Reshaping a nanobody against a thioredoxin domain

The starting design is a 112-residue nanobody that sits against a thioredoxin domain-containing protein from Micromonosporaceae, touching it with all three CDR loops and part of the framework.

Starting nanobody: EVQLVESGGGLVQAGGSLRLSCVASGITISDDALAWYRQPPGNERDWVATIKDDYLNYADSVKGRFTVSRDNAKNTLYLQMNSLEPEDTATYYCWDHDEPIWGQGTLVTVSS

Target: MRKAALLLVLLLAGCSTDPPAVDPSPSTVVPFAGCAGLGPGQAELPEVSLPCFAGGESVQMRQLRGPAVVNFWASWCEPCRAELPAFQRLSELNRVSVVGVATDDRRESAIALADDLGLKIPTLFDSSGELRRALGEPNLPLTLFIDSSGKVTKYVGPALTDEKLAELVRERLGVA

Predicted starting complex, target first:
């Protein structure tokens, strides 16, 4: 019994010593690109740090590099759902940094919407709405424009189309 | 076991008012993102209104006429519909984004 028990413990330890099953790719669970390359920069934003949805280190909002477009959305926000494809298409042009903030939302619900829309932009997760509240903005959708000097302007209004978004990027960021 | 049950629909003349109720059972809706949708005869479901914490938003076609609200003690979502128009004729559904289920709907008919 003691020999068999010791051998069973060693065999169980040996059988249970599969390498720790570490998923080396958290991004295979989420549709979003990583947040590397969003900084270093200087942005006139609140002192808030948000986790990157795809993993890695948290992103400090004040260190975002302009020119950049930051879009706040939630899966339950119908106007957000309507405009998000325009931000995905803008990101694909590679002319400005495009960043999502999934705010006031559940992780699973945000992922489901991103999968449904084919949304892949680097996205920060703010489940409690800390950044949106620090900005004093009660409504969604919200879009920030960070210029190359770090100055920030807001857009709050009807869902953005490709045409209106391109107009705002040109006007506020000087990017064609 | 989880159910959303809409009520309060009926026939009303244009310019009139109705209040719809959606009672939830099997879940607590106090923290959920909740919405009203409507399906006009022969058409797709259209979004009407959403409530999440202090966030309230409405489709342009109903803004100023409809008010969404919630009574957490009664586990109930409401839609107050004023200044009804014939174009508001639809089956109205409540929706819980955090527990994605549909109710059976309640029919609203607005006569001209």
């Amino acid at each position: 019994m003691r020999k068999a028990a010791l051998l069973l413990v060693l065999l169980l330890a040996g059988c249970s010593t599969d390498p720790p099953a570490v998923d080396p790719s958290p991004s295979t669970v989420v549709p979003f690109a990583g947040c590397a390359g969003l900084g270093p920069g200087q942005a006139e934003l609140p002192e808030v740090s948000l986790p990157c949805f795809a993993g890695g280190e948290s992103v400090q909002m004040r260190q975002l590099r302009g020119p950049a477009v930051v879009n706040f959305w939630a899966s339950w926000c119908e106007p957000c759902r309507a405009e998000l494809p325009a931000f995905q298409r803008l990101s694909e042009l590679n002319r400005v940094s495009v960043v999502g903030v999934a705010t006031d939302d559940r992780r699973e619900s945000a992922i489901a919407l991103a999968d449904d829309l084919g949304l892949k932009i680097p996205t920060l997760f703010d489940s409690s709405g800390e950044l949106r509240r620090a900005l004093g903005e009660p409504n969604l959708p919200l879009t920030l424009f960070i210029d190359s000097s770090g100055k920030v302007t807001k857009y709050v209004g009807p869902a953005l189309t490709d045409e209106k978004l391109a107009e705002l990027v040109r006007e506020r960021l000087g990017v064609a | 076991e989880v159910q959303l049950v809409e009520s309060g629909g009926g026939l009303v003349q244009a310019g009139g008012s109705l209040r719809l109720s959606c009672v939830a059972s099997g879940i607590t809706i106090s923290d959920d993102a909740l919405a009203w949708y409507r399906q006009p005869p022969g058409n797709e479901r259209d979004w009407v209104a959403t409530i999440k914490d202090d966030y309230l938003n409405y489709a342009d076609s109903v803004k100023g006429r409809f008010t969404v609200s919630r009574d957490n003690a009664k586990n109930t979502l409401y839609l107050q519909m004023n200044s009804l128009e014939p174009e508001d004729t639809a089956t109205y559904y409540c929706w819980d984004h955090d527990e994605p289920i549909w109710g059976q709907g309640t029919l609203v008919t607005v006569s001209s």

Every structure and binding effect described here is predicted by computation, and none is measured. Numbering runs sequentially along each chain rather than by an antibody scheme.

The nanobody's Ala33, Lys52, Tyr55 and His97 gather around Trp76, in a target loop. Tyr55 also reaches target Leu140, and Asp98 lies against target Arg106. In the framework, Tyr37 hydrogen-bonds to target Glu78, while Trp47 rests on target Glu78 and Pro79. Asp53 sits near the like-charged target Asp104.

Each mutant is made from, and compared with, the parent sequence, meaning the best design so far. Residues belong to the nanobody unless marked as the target's.

Problem: What do p.Ala33Gly in CDR1 and p.Lys52Asp and p.Asn57Asp in CDR2 do together?

Solution: The mutant scores far below the parent sequence and has no reliable pose. Ala33 and Lys52 both lean on target Trp76 in the parent, so trimming them while adding negative charge near target Asp104 may be responsible.

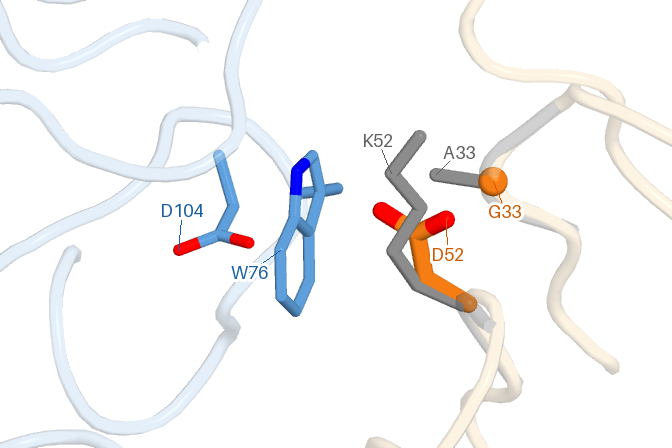
Swaps p.Lys52Asp and p.Ala33Gly are laid onto the parent's pose near target Trp76 and Asp104, with old side chains gray, new ones orange and target residues blue. Only one of the repeated predictions is pictured each time, with dashes for its possible hydrogen bonds; the description keeps to bonds found in a majority of the models.

Problem: How does p.Tyr55Leu in CDR2 fare?

Solution: It ranks higher and becomes the parent sequence. The pose shifts, and leucine keeps tyrosine's contacts with target Trp76 and Leu140 while adding target Asp104, Arg132, Pro138 and Asn139. A compact, branched side chain seems to nest better among these residues. Thr50 now meets target Trp76, and Asp54 forms a salt bridge with target Arg132, though it also approaches target Asp104.

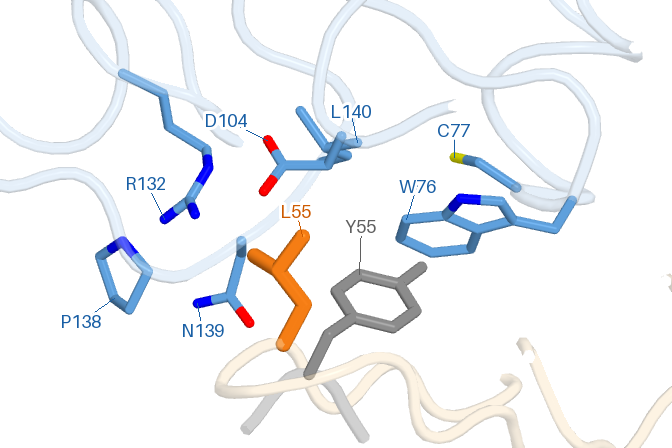
Swap p.Tyr55Leu is shown among target Trp76, Asp104, Arg132 and Leu140.

Problem: What follows from p.Asn57Ser in CDR2?

Solution: This mutant ranks lower. Both asparagine and the shorter serine hydrogen-bond to the backbone of target Leu140, so the contacts leave the drop unexplained.

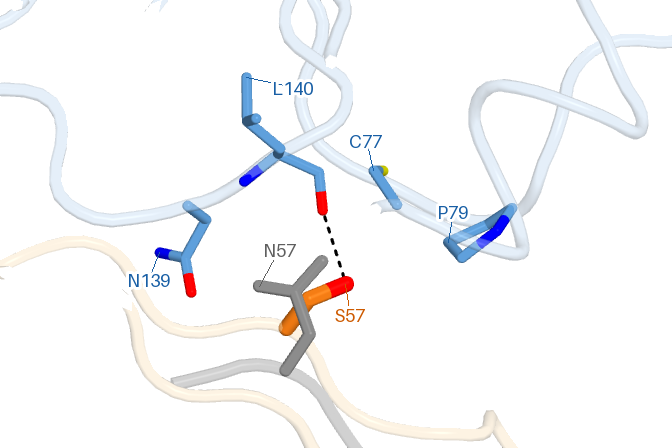
Swap p.Asn57Ser appears beside target Pro79, Asn139 and Leu140.

Problem: What is the effect of p.Leu55Asp?

Solution: It scores far below the parent, with no dependable pose. Aspartate probably suits this site poorly because it puts a charge where leucine touches the nonpolar target Trp76 and Leu140 and the acidic target Asp104.

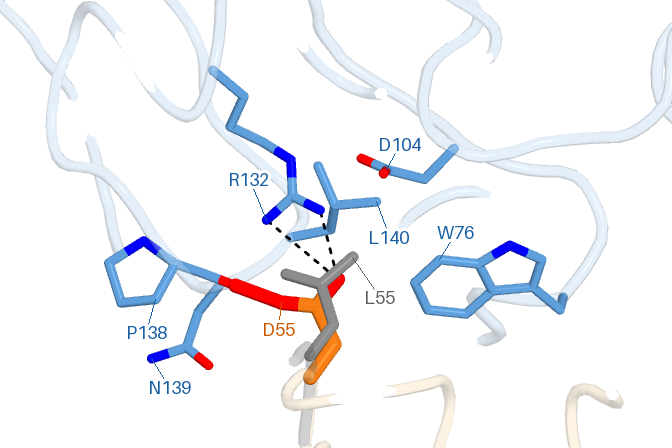
Swap p.Leu55Asp is drawn with target Trp76, Asp104 and Leu140.

Problem: How do p.Lys52Trp, p.Leu55Gln and p.Asn57Leu combine in CDR2?

Solution: The mutant ranks far lower, and its placement is uncertain. It adds bulk beside target Trp76, makes position 55 polar and removes the side chain that hydrogen-bonds to target Leu140. Any of these could contribute.

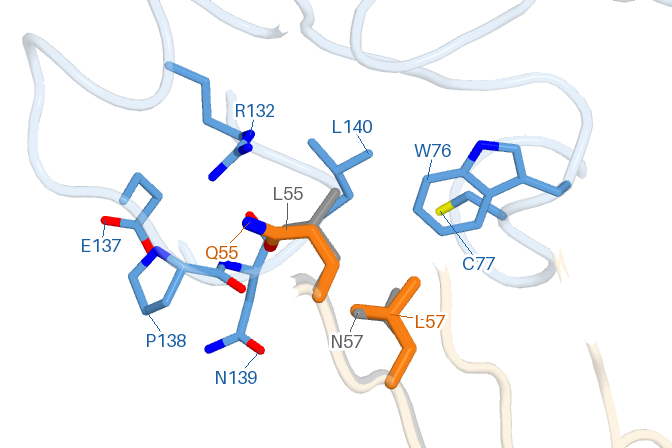
Swaps p.Leu55Gln and p.Asn57Leu are laid onto the parent's pose near target Trp76 and Leu140.

Problem: Where does p.Asn57Asp rank on its own?

Solution: Lower than the parent. The hydrogen bond to the target Leu140 backbone disappears, and aspartate only grazes target Cys77, Pro79 and Leu140. Unlike asparagine, its charged side chain cannot donate a hydrogen bond, which may explain the loss.

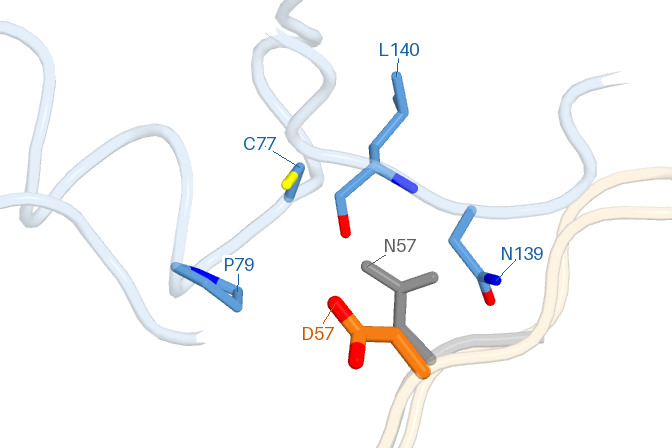
Swap p.Asn57Asp is shown with target Cys77, Pro79 and Leu140.

Problem: What does p.Asp98Gly do in CDR3?

Solution: It scores about level with the parent, which is retained. Glycine gives up the salt bridge to target Arg106 and hardly reaches that residue, while the pose shifts and Tyr37 settles against target Glu78. Either the bridge is worth little or the new fit offsets it.

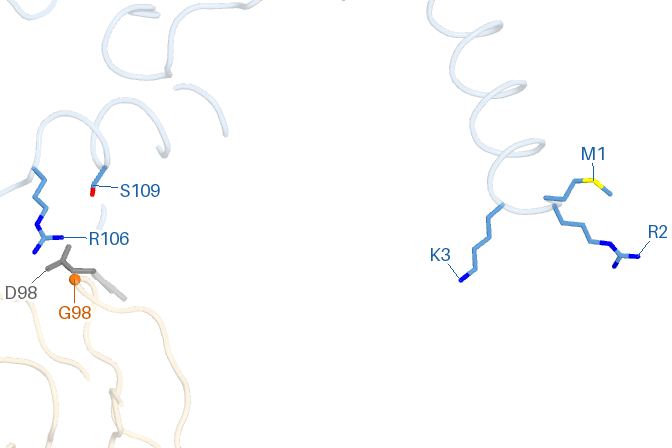
Swap p.Asp98Gly appears near target Arg106 and Ser109.

Problem: What comes of p.Thr28Ile in CDR1 with p.Leu56Trp and p.Asn57Arg in CDR2?

Solution: The combination ranks far lower. Position 28 makes no lasting contact either way, position 56 still only brushes the target, and Arg57 keeps the bond to the target Leu140 backbone. Added bulk may strain CDR2, but the contacts show no clear cause.

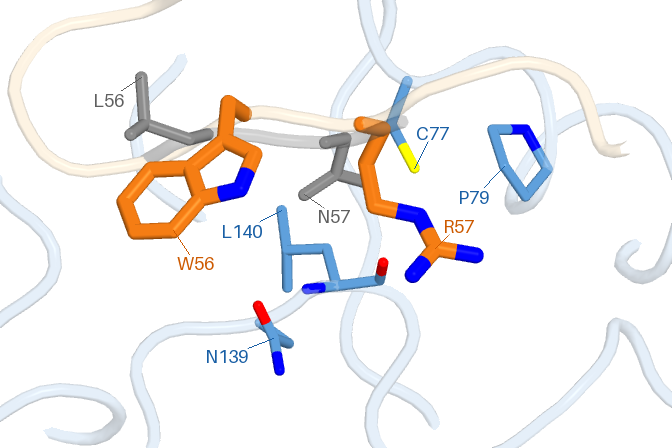
Swaps p.Asn57Arg and p.Leu56Trp are drawn beside target Asn139 and Leu140.

Problem: How does p.Lys52Gln fare with the CDR3 swaps p.His97Arg and p.Asp98Gln?

Solution: This mutant scores far below the parent, and no trustworthy pose emerges. In the parent, Lys52 and His97 flank target Trp76, His97 hydrogen-bonds to target Ser75, and Asp98 pairs with target Arg106. All three change at once, so their effects cannot be separated.

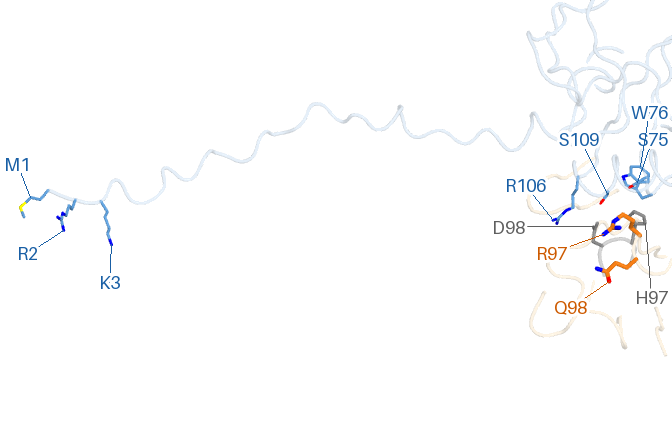
Swaps p.His97Arg and p.Asp98Gln appear with target Ser75, Trp76 and Arg106.

Problem: What happens with p.Leu55Phe, p.His97Tyr and p.Glu99Arg?

Solution: The mutant ranks lower. In a shifted pose, Phe55 misses target Leu140, Tyr97 hydrogen-bonds to target Glu78 instead of Ser75, and Asp54 loses its bridge to target Arg132. Asp53 and Asp54 move clear of target Asp104, but Asp98 nears target Asp105. Position 99 still makes no steady contact.

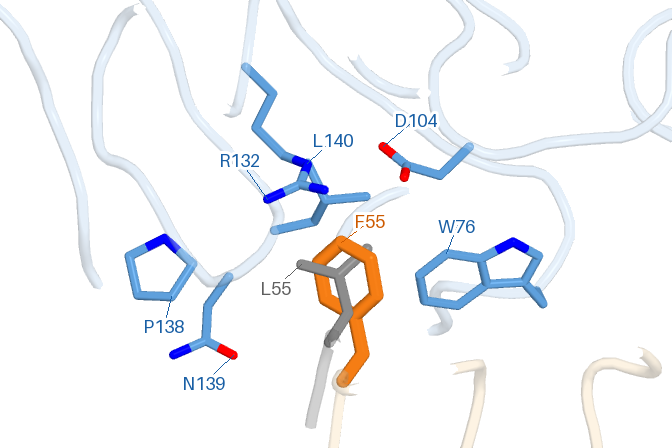
Swap p.Leu55Phe is shown among target Trp76, Arg132 and Leu140.

Problem: How does p.His97Leu compare?

Solution: It ranks far lower and lacks a reliable pose. Leucine offers neither a hydrogen bond for target Ser75 nor a flat ring for target Trp76, and both probably matter.

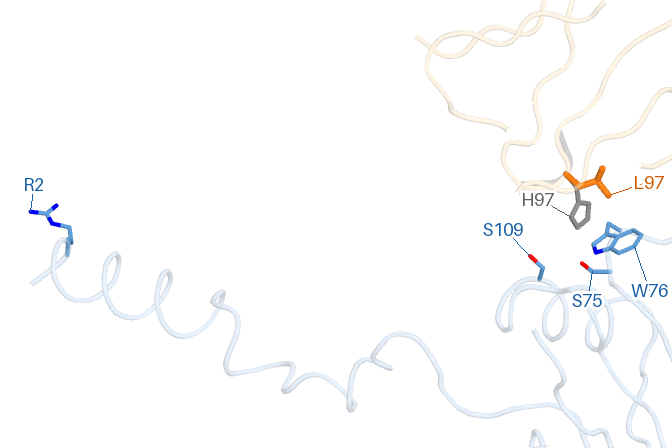
Swap p.His97Leu is drawn with target Ser75 and Trp76.

Problem: And p.His97Asn?

Solution: It scores below the parent. Asparagine keeps the hydrogen bond to target Ser75 and the contact with target Trp76, but loses the close packing against that serine. Polarity appears to replace only part of what histidine supplies.

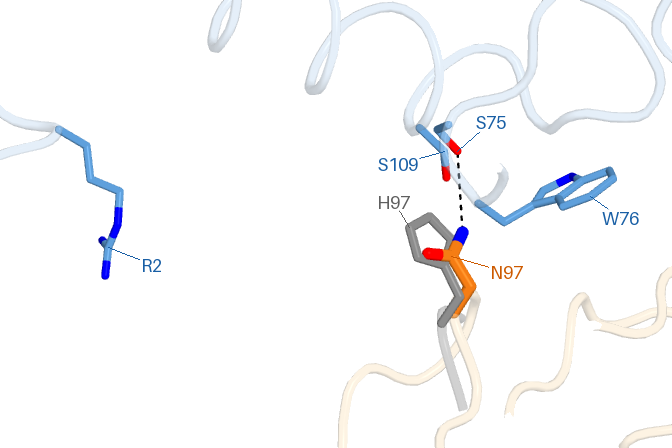
Swap p.His97Asn appears beside target Ser75 and Trp76.

Problem: What does p.Lys52Tyr do?

Solution: The mutant ranks lower. Tyrosine still touches target Trp76 and adds target Asp104, so lost packing is not the evident cause. Lysine's positive charge may be useful where Asp53 and Asp54 approach that target aspartate.

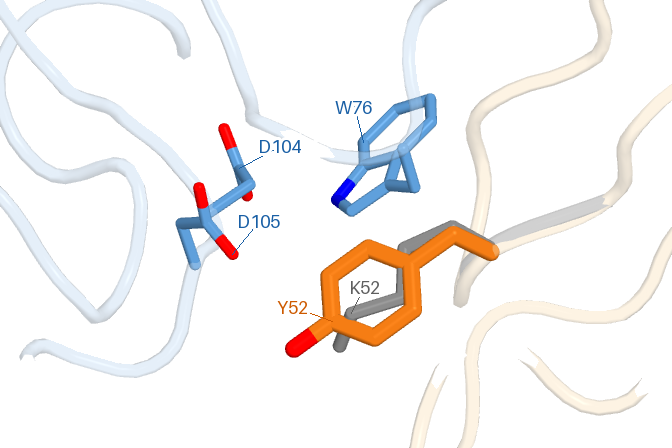
Swap p.Lys52Tyr is shown near target Trp76 and Asp104, with the parent laid onto the new pose.

Problem: What results from p.Leu56Ile, p.Asn57Ser and p.Asp98Tyr together?

Solution: The mutant scores above the parent, and all three swaps carry forward. As the pose shifts, Tyr98 replaces the salt bridge with hydrogen bonds to target Asp105 and the target Arg106 backbone, and lies against target Arg106 and Ser109. Ile56 remains peripheral, and Ser57 loses the bond to target Leu140. Tyrosine is a plausible source of the gain, but no mutant isolates it.

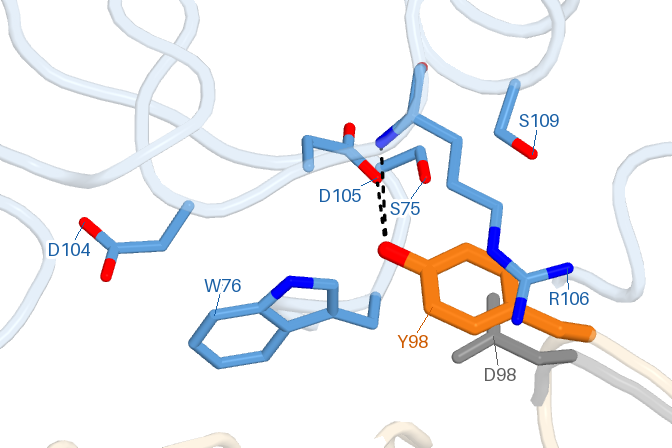
Swap p.Asp98Tyr is shown near target Asp105, Arg106 and Ser109, with the parent laid onto the new pose.

Problem: How does p.Leu55Tyr fare in this background?

Solution: Restoring tyrosine ranks lower. Position 55 loses target Asp104, Arg132 and Pro138. The shifted pose also separates Thr50 from target Trp76 and breaks the His97 bond to target Ser75, although Tyr98 gains one to target Trp76. Again, leucine seems the better fit.

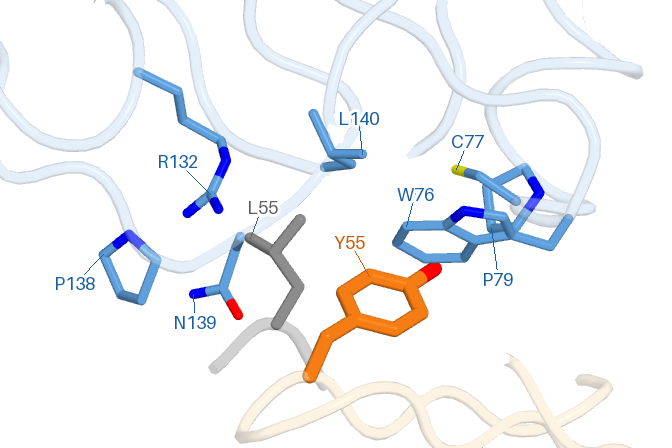
Swap p.Leu55Tyr appears among target Trp76, Arg132, Pro138 and Leu140.

Problem: What is the effect of p.Thr50Ala in CDR2?

Solution: It scores far above the parent and takes its place. Alanine still touches target Trp76, and the contacts change elsewhere. The Ile56 backbone gains hydrogen bonds to target Asn139 and the target Leu140 backbone, and Ser57 rests against that leucine, while Tyr37 loses its bond to target Glu78. The smaller side chain may let CDR2 settle closer to the target loop.

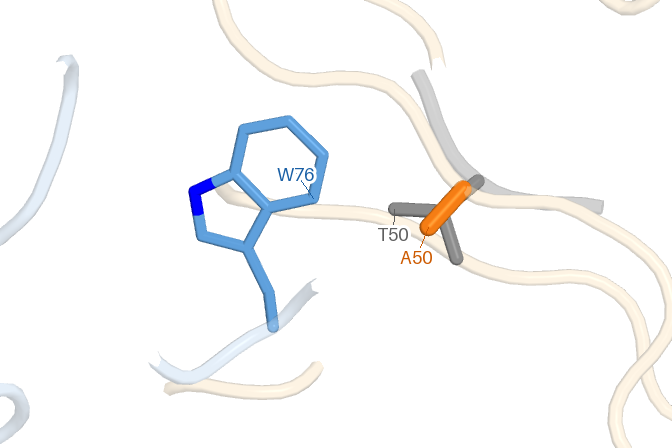
Swap p.Thr50Ala is drawn beside target Trp76.

Problem: How do p.Leu55Phe, p.Ile56Thr and p.Tyr98Asn perform together?

Solution: They rank far lower. Thr56 preserves the backbone pairing with target Pro138 and Leu140, but Phe55 trades target Asn139 and Leu140 for target Gly129 and Arg133. Asn98 loses tyrosine's hydrogen bonds and merely skims target Arg106. Salt bridges from Asp32 to target Arg106 and from Asp54 to target Arg132 also vanish, so the cost may be shared.

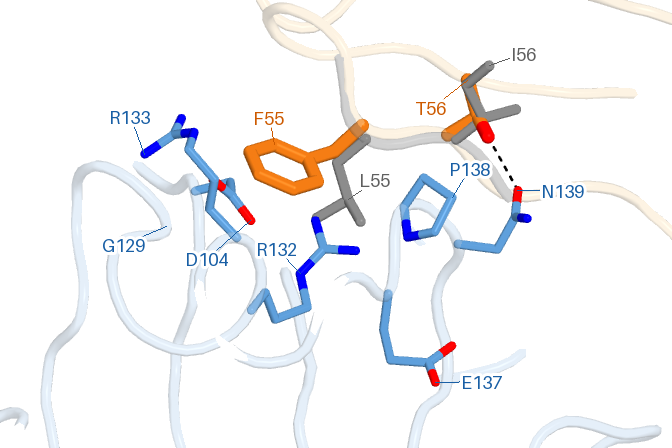
Swaps p.Leu55Phe and p.Ile56Thr appear with target Arg132, Arg133, Pro138 and Asn139.

Problem: What does p.Ala50Arg do?

Solution: This mutant scores far below the parent. Arginine still meets target Trp76, but the pose moves: Trp47 leaves target Glu78 and Pro79, and Ile56 loses its backbone bond to target Pro138. There appears to be too little room for a long, charged side chain.

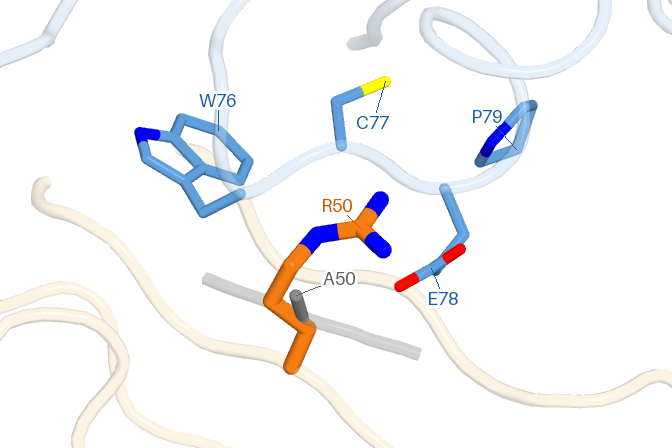
Swap p.Ala50Arg is shown with target Trp76, Glu78 and Pro79.

The best design carries p.Thr50Ala, p.Tyr55Leu, p.Leu56Ile, p.Asn57Ser and p.Asp98Tyr. It ranks far higher than the start, and its interface is predicted with confidence.

Final nanobody: EVQLVESGGGLVQAGGSLRLSCVASGITISDDALAWYRQPPGNERDWVAAIKDDLISYADSVKGRFTVSRDNAKNTLYLQMNSLEPEDTATYYCWDHYEPIWGQGTLVTVSS

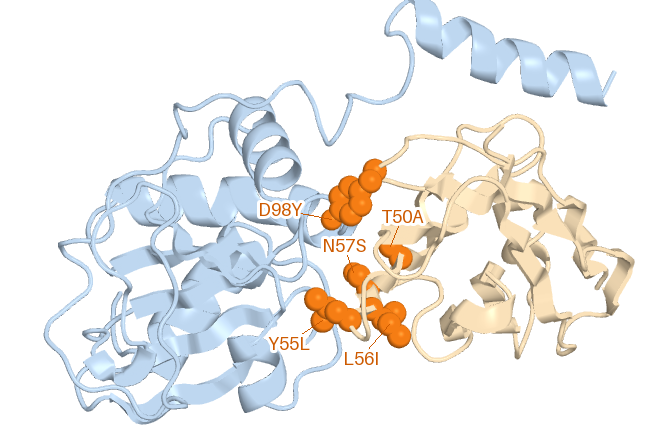
The final complex shows the target in pale blue and the nanobody in pale orange, with side chains that differ from the start as orange spheres.

The predictions favor a binder that surrounds target Trp76 and lays its CDR2 backbone along target Pro138 to Leu140. The clearest preferences are a small alanine at 50, a branched, nonpolar leucine at 55, histidine's polar ring at 97 and lysine over tyrosine at 52. Tyrosine at 98, reaching target Asp105 and Arg106, also looks favorable, though that evidence comes from combined swaps. Position 56 bonds through its backbone, and Ser57 comes along without evidence of a benefit of its own.

The predictions disfavor arginine at 50, aspartate or an aromatic ring at 55, aspartate at 57 and leucine at 97. Around target Trp76, they generally reward side chains that fit closely and let the neighboring loops settle.